User: My target is a cysteine peptidase family C39 domain-containing protein from Sediminibacterium sp., possibly just one domain of it.

Target: MLTGVLFNSLHENQPLIVAALLRGLKVNVSMETINDTLQSHPDYPSFLSISDSLNNWKVENLVIQTSAEKLAEIPTPFITSFKQGVFVAVLEVLENEIIIVNQQGKKETIAKNVFLS

Starting minibinder: SMLELLEDTFKRNKKDQTPEYLEARDKLLETAKEAEEKGKGEGRPEVIFIQSPKKTTEERTEDLKILTDVIAN

Computed backbone of the complex, before any changes:
Amino acid sequence: MLTGVLFNSLHENQPLIVAALLRGLKVNVSMETINDTLQSHPDYPSFLSISDSLNNWKVENLVIQTSAEKLAEIPTPFITSFKQGVFVAVLEVLENEIIIVNQQGKKETIAKNVFLS
Amino acid sequence: SMLELLEDTFKRNKKDQTPEYLEARDKLLETAKEAEEKGKGEGRPEVIFIQSPKKTTEERTEDLKILTDVIAN
């Protein structure tokens, strides 16, 4: 788990998360295009690079700031930072669990209280 | 800033033009402005909220109301 996060390095995890998000939205963008678009962005890696890339692919998105405890109230899906500098996509918020896409591009279930802390 | 990004997003949206949507939009922008003035330097988590392509204008309007509440607190 943590080892897999380190293997993907901080600069490479955004394309994997974006790819998994687009797959769930049934938006067809190749992994090559995702990598090229994100990595050529002058602010990569950043929320802005993700938001701009999604706009290029006509995936409407809103960038907001909120308190940590309000994250569970945001309609899914959304992307946020989890821990310092780590991006995750949140796919479902359940009663006690949250389903995310981790830095390896894989679905993972996290306890809600751990995610919100 | 969150306000600038939201303003840019709404300028791109040419399709949602109902009075209810526009009212919700304006309230969200007002709330975002107040939150930035209050929360400057606060270190709040950033979120990219995804609007599914299949949502109706009414569903998008409800999302804006939810986001307004989330930002305000």

How does this design sit?

Expert: All structures and outcomes here are computed predictions, not measurements. The binder's strand, E46 to I50, pairs its backbone with target L62 and I64 on one side and target P77 and I79 on the other. Binder helix 1 covers target L62 to Q65, while helix 3 reaches target I74 and P75. Each trial mutates the parent, meaning the best binder so far.

User: What do V47S and I50R do in trial 1?

Expert: The modelled interaction gets much weaker. Binder V47 rests against target I64, I74 and F78, and binder I50 against target L21, L25 and P77. Serine and arginine only graze the target, and both positions lose their backbone hydrogen bonds. Polar side chains probably suit these greasy patches poorly, though neither mutation is tested alone.

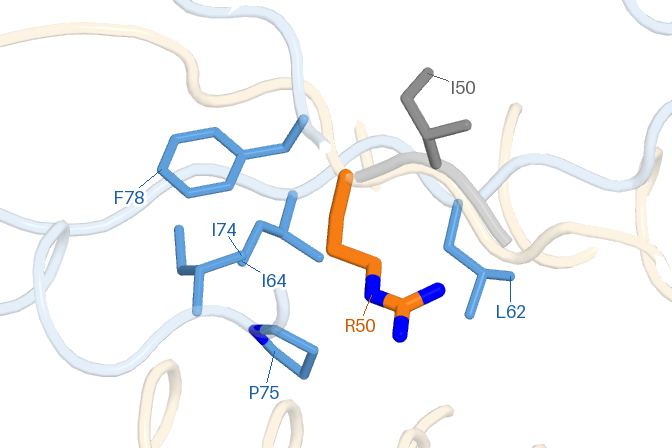
I50R near target L62, I74 and P75, with the old binder laid onto the new pose (old side chain gray, new orange, target residues blue). These views use one predicted model apiece and draw its polar contacts as dashes; the description keeps to bonds found in a majority of the models.

User: And I48Y with Q51H in trial 2?

Expert: The predicted effect is negative. Tyrosine keeps the backbone bond to target I79, but trades packing against target I50, N61 and I79 for S51 and V63. Histidine preserves the backbone bond to target E60. The bulky tyrosine may fit less well than isoleucine, though histidine could contribute.

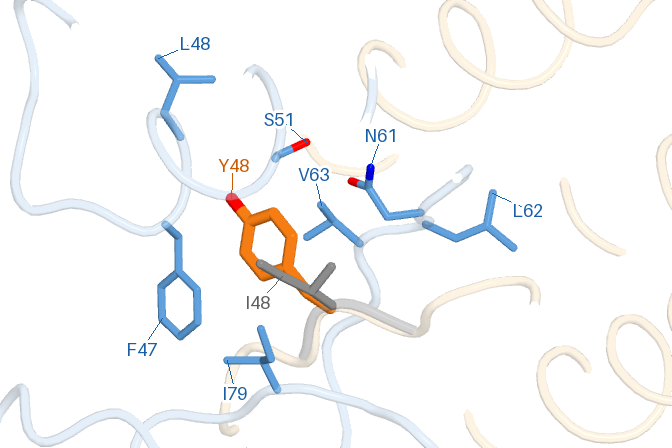
I48Y among target F47, S51, V63 and I79.

User: Trial 3 has L67E and V70P.

Expert: This pair is expected to hurt badly, and no reliable pose emerges. In the parent, binder L67 touches target L62, and binder V70 touches target T66 and I74. Glutamate brings charge to a hydrophobic contact, and proline may distort helix 3.

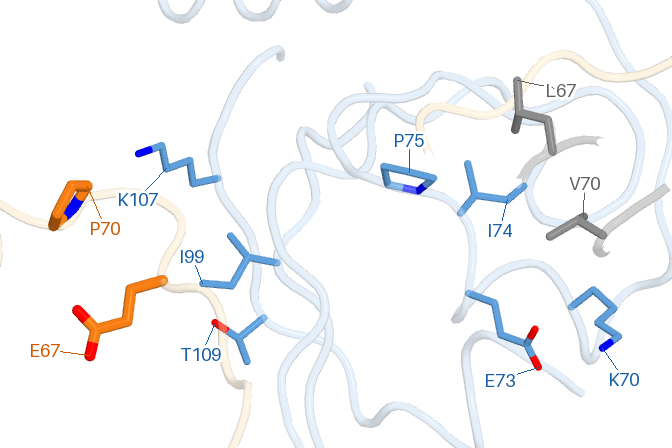
V70P and L67E laid onto the parent's pose, with target K70, I74 and P75.

User: What about L5I and R44K in trial 4?

Expert: Predicted binding weakens. Isoleucine still meets target V63, but lysine only brushes target T66, where arginine was packed. That looser loop contact is a possible cause, as is isoleucine's lower preference for helices.

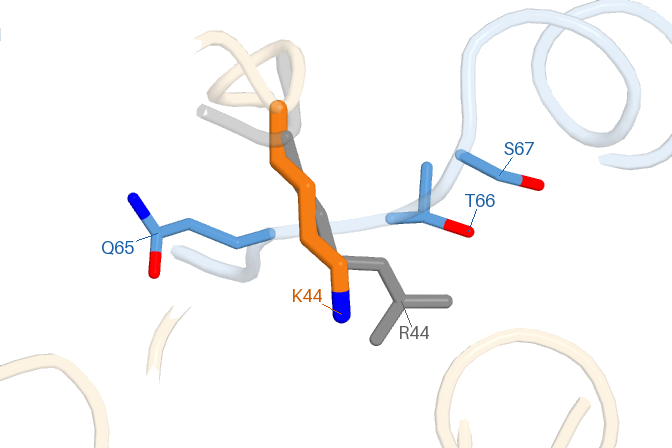
R44K beside target Q65, T66 and S67.

User: How do V47N and D69T fare in trial 5?

Expert: The predicted effect is strongly negative, with the binder's placement uncertain. Threonine removes a negative charge near target E73, which seems harmless. Asparagine puts an amide where valine met target I64, I74 and F78, so, as with serine, lost hydrophobic packing is the likelier explanation.

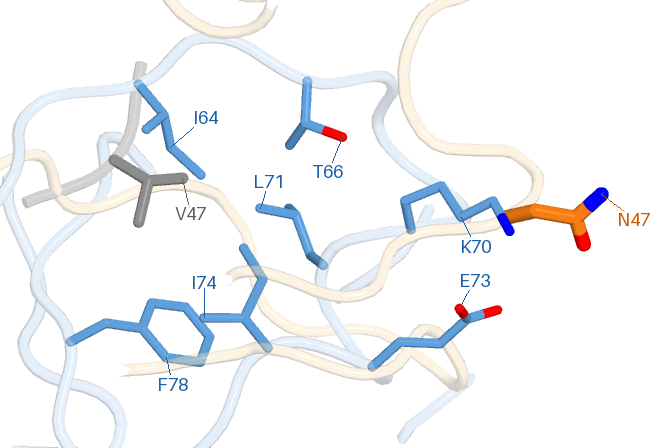
V47N laid onto the parent's pose, near target I64, I74 and F78.

User: Trial 6 combines F49L and L64M.

Expert: The modelled interaction is about the same, so the parent stays. Leucine retains phenylalanine's backbone bond to target L62 and its packing against target L62 and P75, suggesting the ring is dispensable. Binder position 64 hardly reaches the target with either side chain.

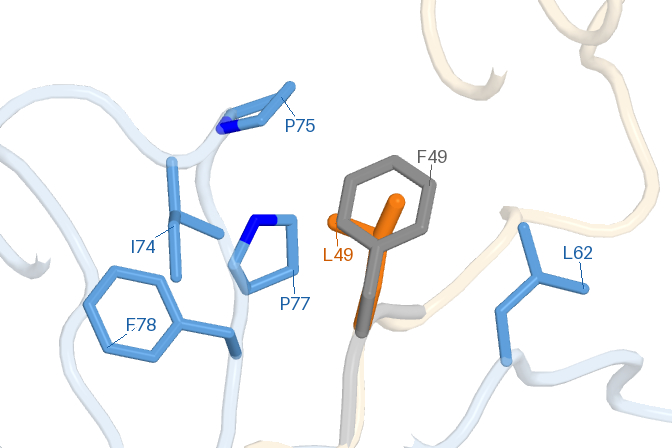
F49L near target L62, I74 and P75.

User: What happens with I66P and I71V in trial 7?

Expert: Modelled binding gets far weaker, leaving no trustworthy pose. The parent's I66 lies against target P75, and its I71 against target I64. Proline lacks the backbone hydrogen a helix needs and may disrupt helix 3, while valine shortens a contacting side chain.

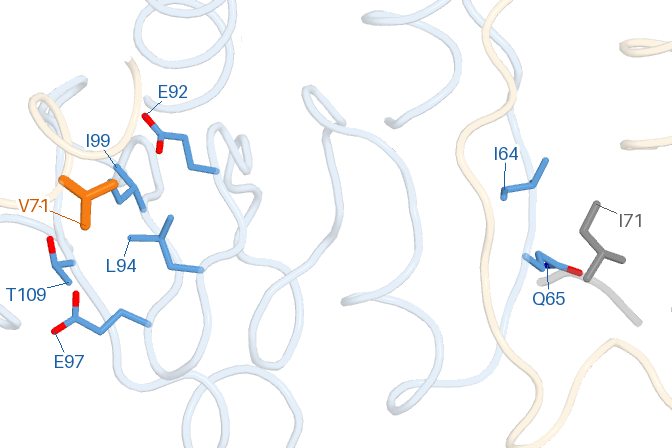
I71V laid onto the parent's pose, with target I64 and Q65.

User: And F49D with I66R in trial 8?

Expert: The predicted effect is neutral, and neither is kept. Aspartate loses the packing against target L62 and P75 but holds the backbone bond, while arginine still lies against target P75. New hydrogen bonds, from binder T9 and K54 to the backbone of target N61 and G24 respectively, may compensate.

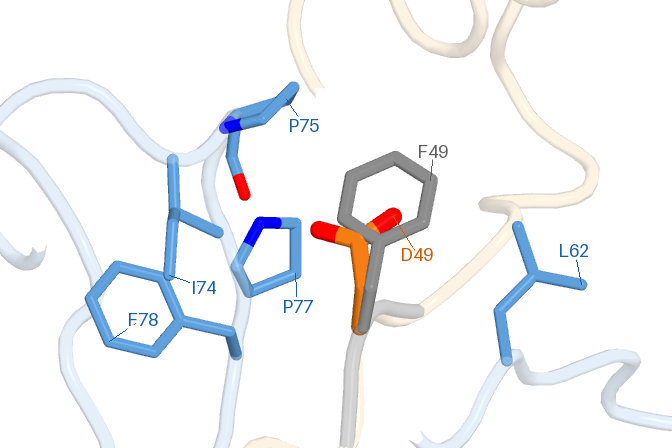
F49D with target L62, P75 and F78.

User: Trial 9 brings T9F and E46W.

Expert: The modelled interaction gets stronger, and this becomes the parent. Phenylalanine touches target N61 as well as L62. Tryptophan keeps glutamate's contacts with target F47, Q65 and T80 and adds target V63 and I64. Binder G41 and R44 also gain backbone hydrogen bonds to target Q65. The large rings plausibly cover more hydrophobic surface, though their contributions cannot be separated.

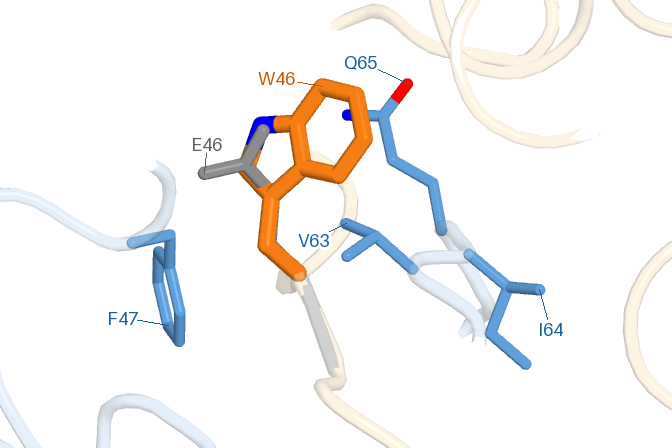
E46W beside target F47, V63, I64 and Q65.

User: What do F9P and V70A do in trial 10?

Expert: They are expected to hurt. Proline gives up the ring's packing against target N61 and L62 and may bend helix 1. Alanine keeps the backbone bond to target T66, but its packing moves from target T66 and I74 to K70. Both changes appear to reduce hydrophobic coverage.

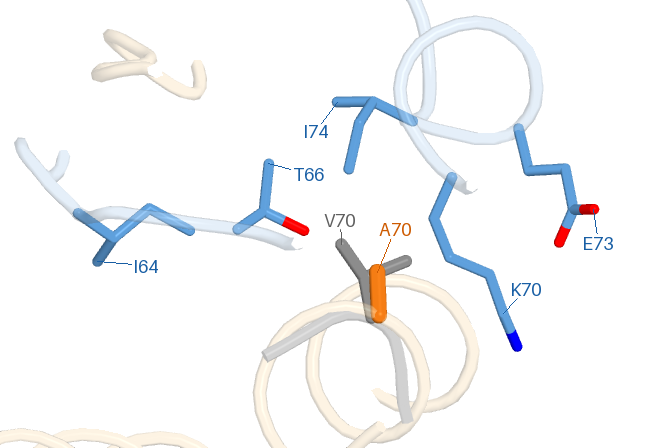
V70A near target T66, K70 and I74.

User: How about G41L and Q51N in trial 11?

Expert: The predicted effect is positive, so both join T9F and E46W in the parent. Leucine adds packing against target Q65 to the existing backbone bond. Asparagine keeps its backbone pairing with target E60 and gains another hydrogen bond and packing there. The shorter amide may be better placed for that carboxylate, but either mutation could be responsible.

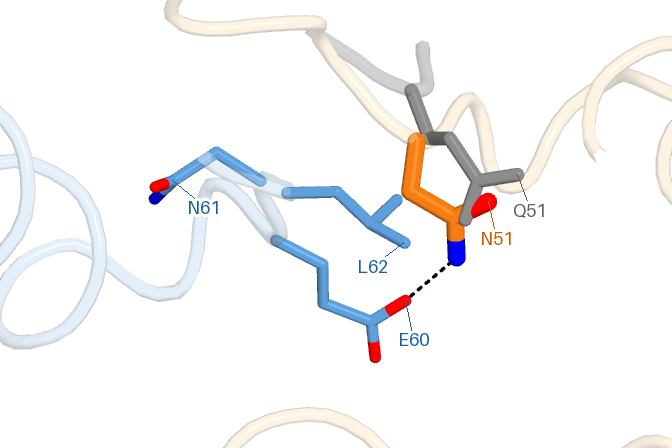
Q51N beside target E60, N61 and L62.

User: Trial 12 has R44F and W46M.

Expert: Predicted binding is essentially unchanged, and the parent stands. Phenylalanine reproduces arginine's contacts with target Q65, T66 and S67. Methionine still meets target F47, Q65 and T80 but lets go of target V63, I64 and S81. The contacts do not explain why that costs so little.

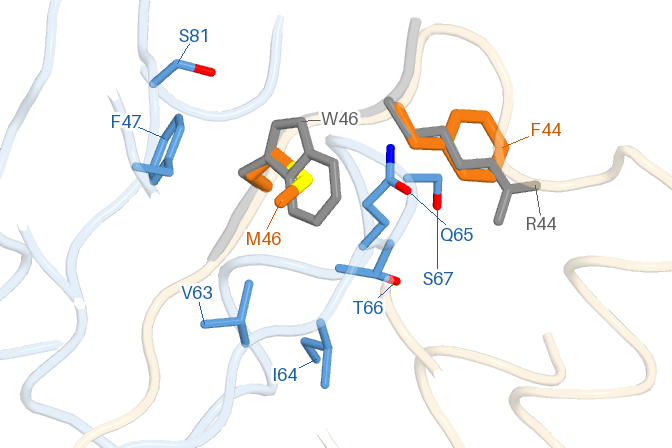
W46M and R44F with target F47, V63, Q65 and T66.

User: And L6V with L67D in trial 13?

Expert: The modelled interaction becomes much weaker, and the binder shifts. Valine still touches target L62, but aspartate makes no lasting contact where leucine met target L62 and I64. Binder V47 also loses its packing against target I64. Together with L67E, this suggests an acid is poorly tolerated here, although both came with another mutation.

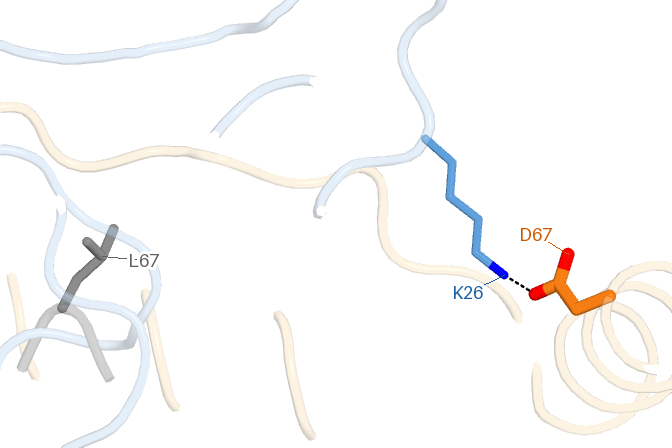
L67D with target K26, the old binder laid onto the new pose.

User: What comes of L28M and W46N in trial 14?

Expert: Their predicted effect is negative. Binder position 28 only skims target L62 either way. Asparagine forms hydrogen bonds with the backbone of target I64 and T66 but loses all of tryptophan's packing, and binder L41 and R44 lose their bonds to target Q65. Since the methionine variant held level, a sizeable nonpolar side chain seems preferable here.

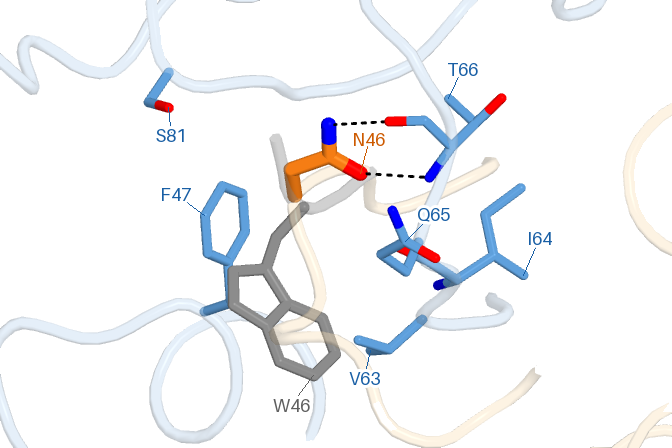
W46N among target F47, V63, I64 and T66.

User: Trial 15 pairs L41N with D69L.

Expert: They are expected neither to help nor to hurt, and are not carried forward. Asparagine contacts target Q65 just as leucine does. Replacing binder D69 removes both a salt bridge with target K70 and a repulsion from target E73, which may cancel out.

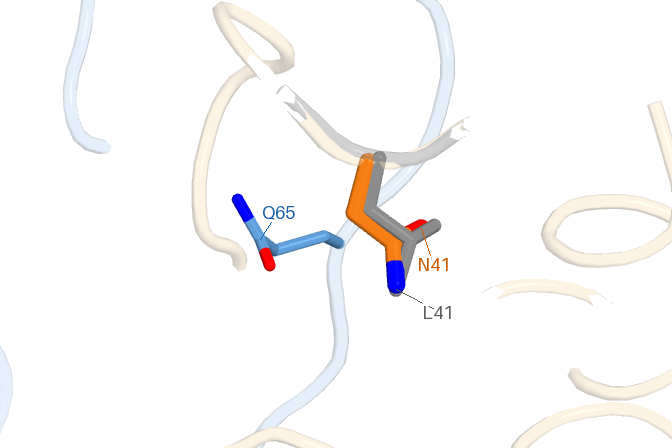
L41N beside target Q65.

User: What about R44K and F49Y in trial 16?

Expert: Modelled binding holds roughly steady, so the parent remains. Lysine keeps arginine's contacts and adds a hydrogen bond to target S67, so the decline in trial 4 may reflect L5I or that earlier parent. Tyrosine retains target L62 and P75 but loses target I74, which binder L67 now touches.

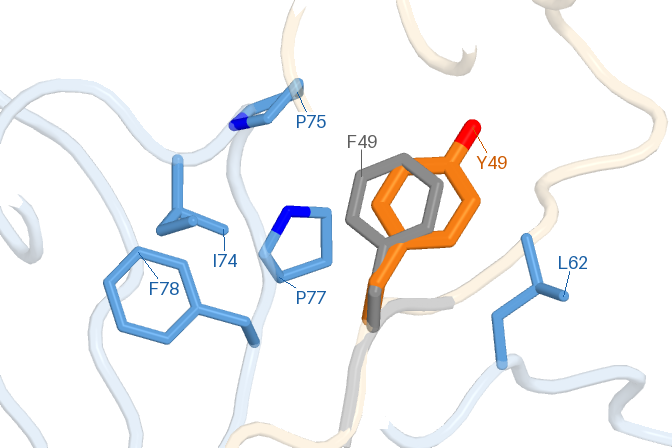
F49Y near target L62, I74 and P75.

User: Which design is best overall?

Expert: The one from trial 11, carrying T9F, G41L, E46W and Q51N. Its modelled interaction is far stronger than the starting design's, and its interface is confidently predicted.

Final sequence: SMLELLEDFFKRNKKDQTPEYLEARDKLLETAKEAEEKGKLEGRPWVIFINSPKKTTEERTEDLKILTDVIAN

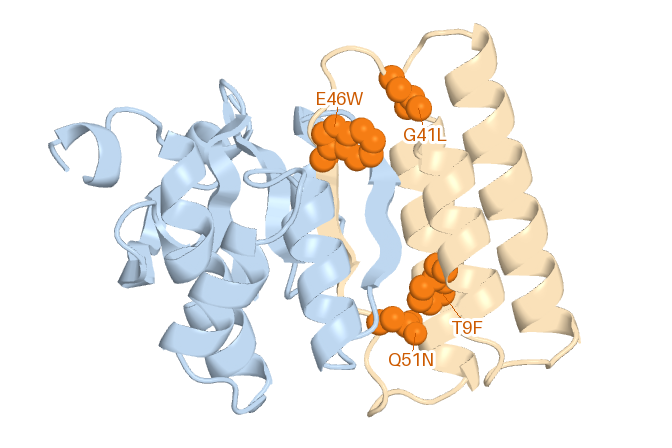
The whole final complex, target pale blue and binder pale orange, with side chains that differ from the start as orange spheres.

User: What does this target want from a binder?

Expert: The predictions favor a strand that pairs with the target's backbone on both sides and carries hydrophobic side chains. Binder V47 faces target I64, I74 and F78, binder I48 faces target F47 and I79, and binder I50 faces target L21 and L25. Because mutations came in pairs, individual preferences are inferences.

Around that core, they favor tryptophan or methionine at binder position 46, phenylalanine at 9, and nonpolar helix residues such as binder L67 and V70. Asparagine at binder position 51 offers a hydrogen bond to target E60, and either leucine or asparagine at binder position 41 can rest against target Q65. Binder positions 44, 49 and 69 appear more forgiving.

They argue against polar replacements at binder positions 47 and 50, tyrosine at 48, asparagine at 46, acids at 67, and proline in the helices that touch the target.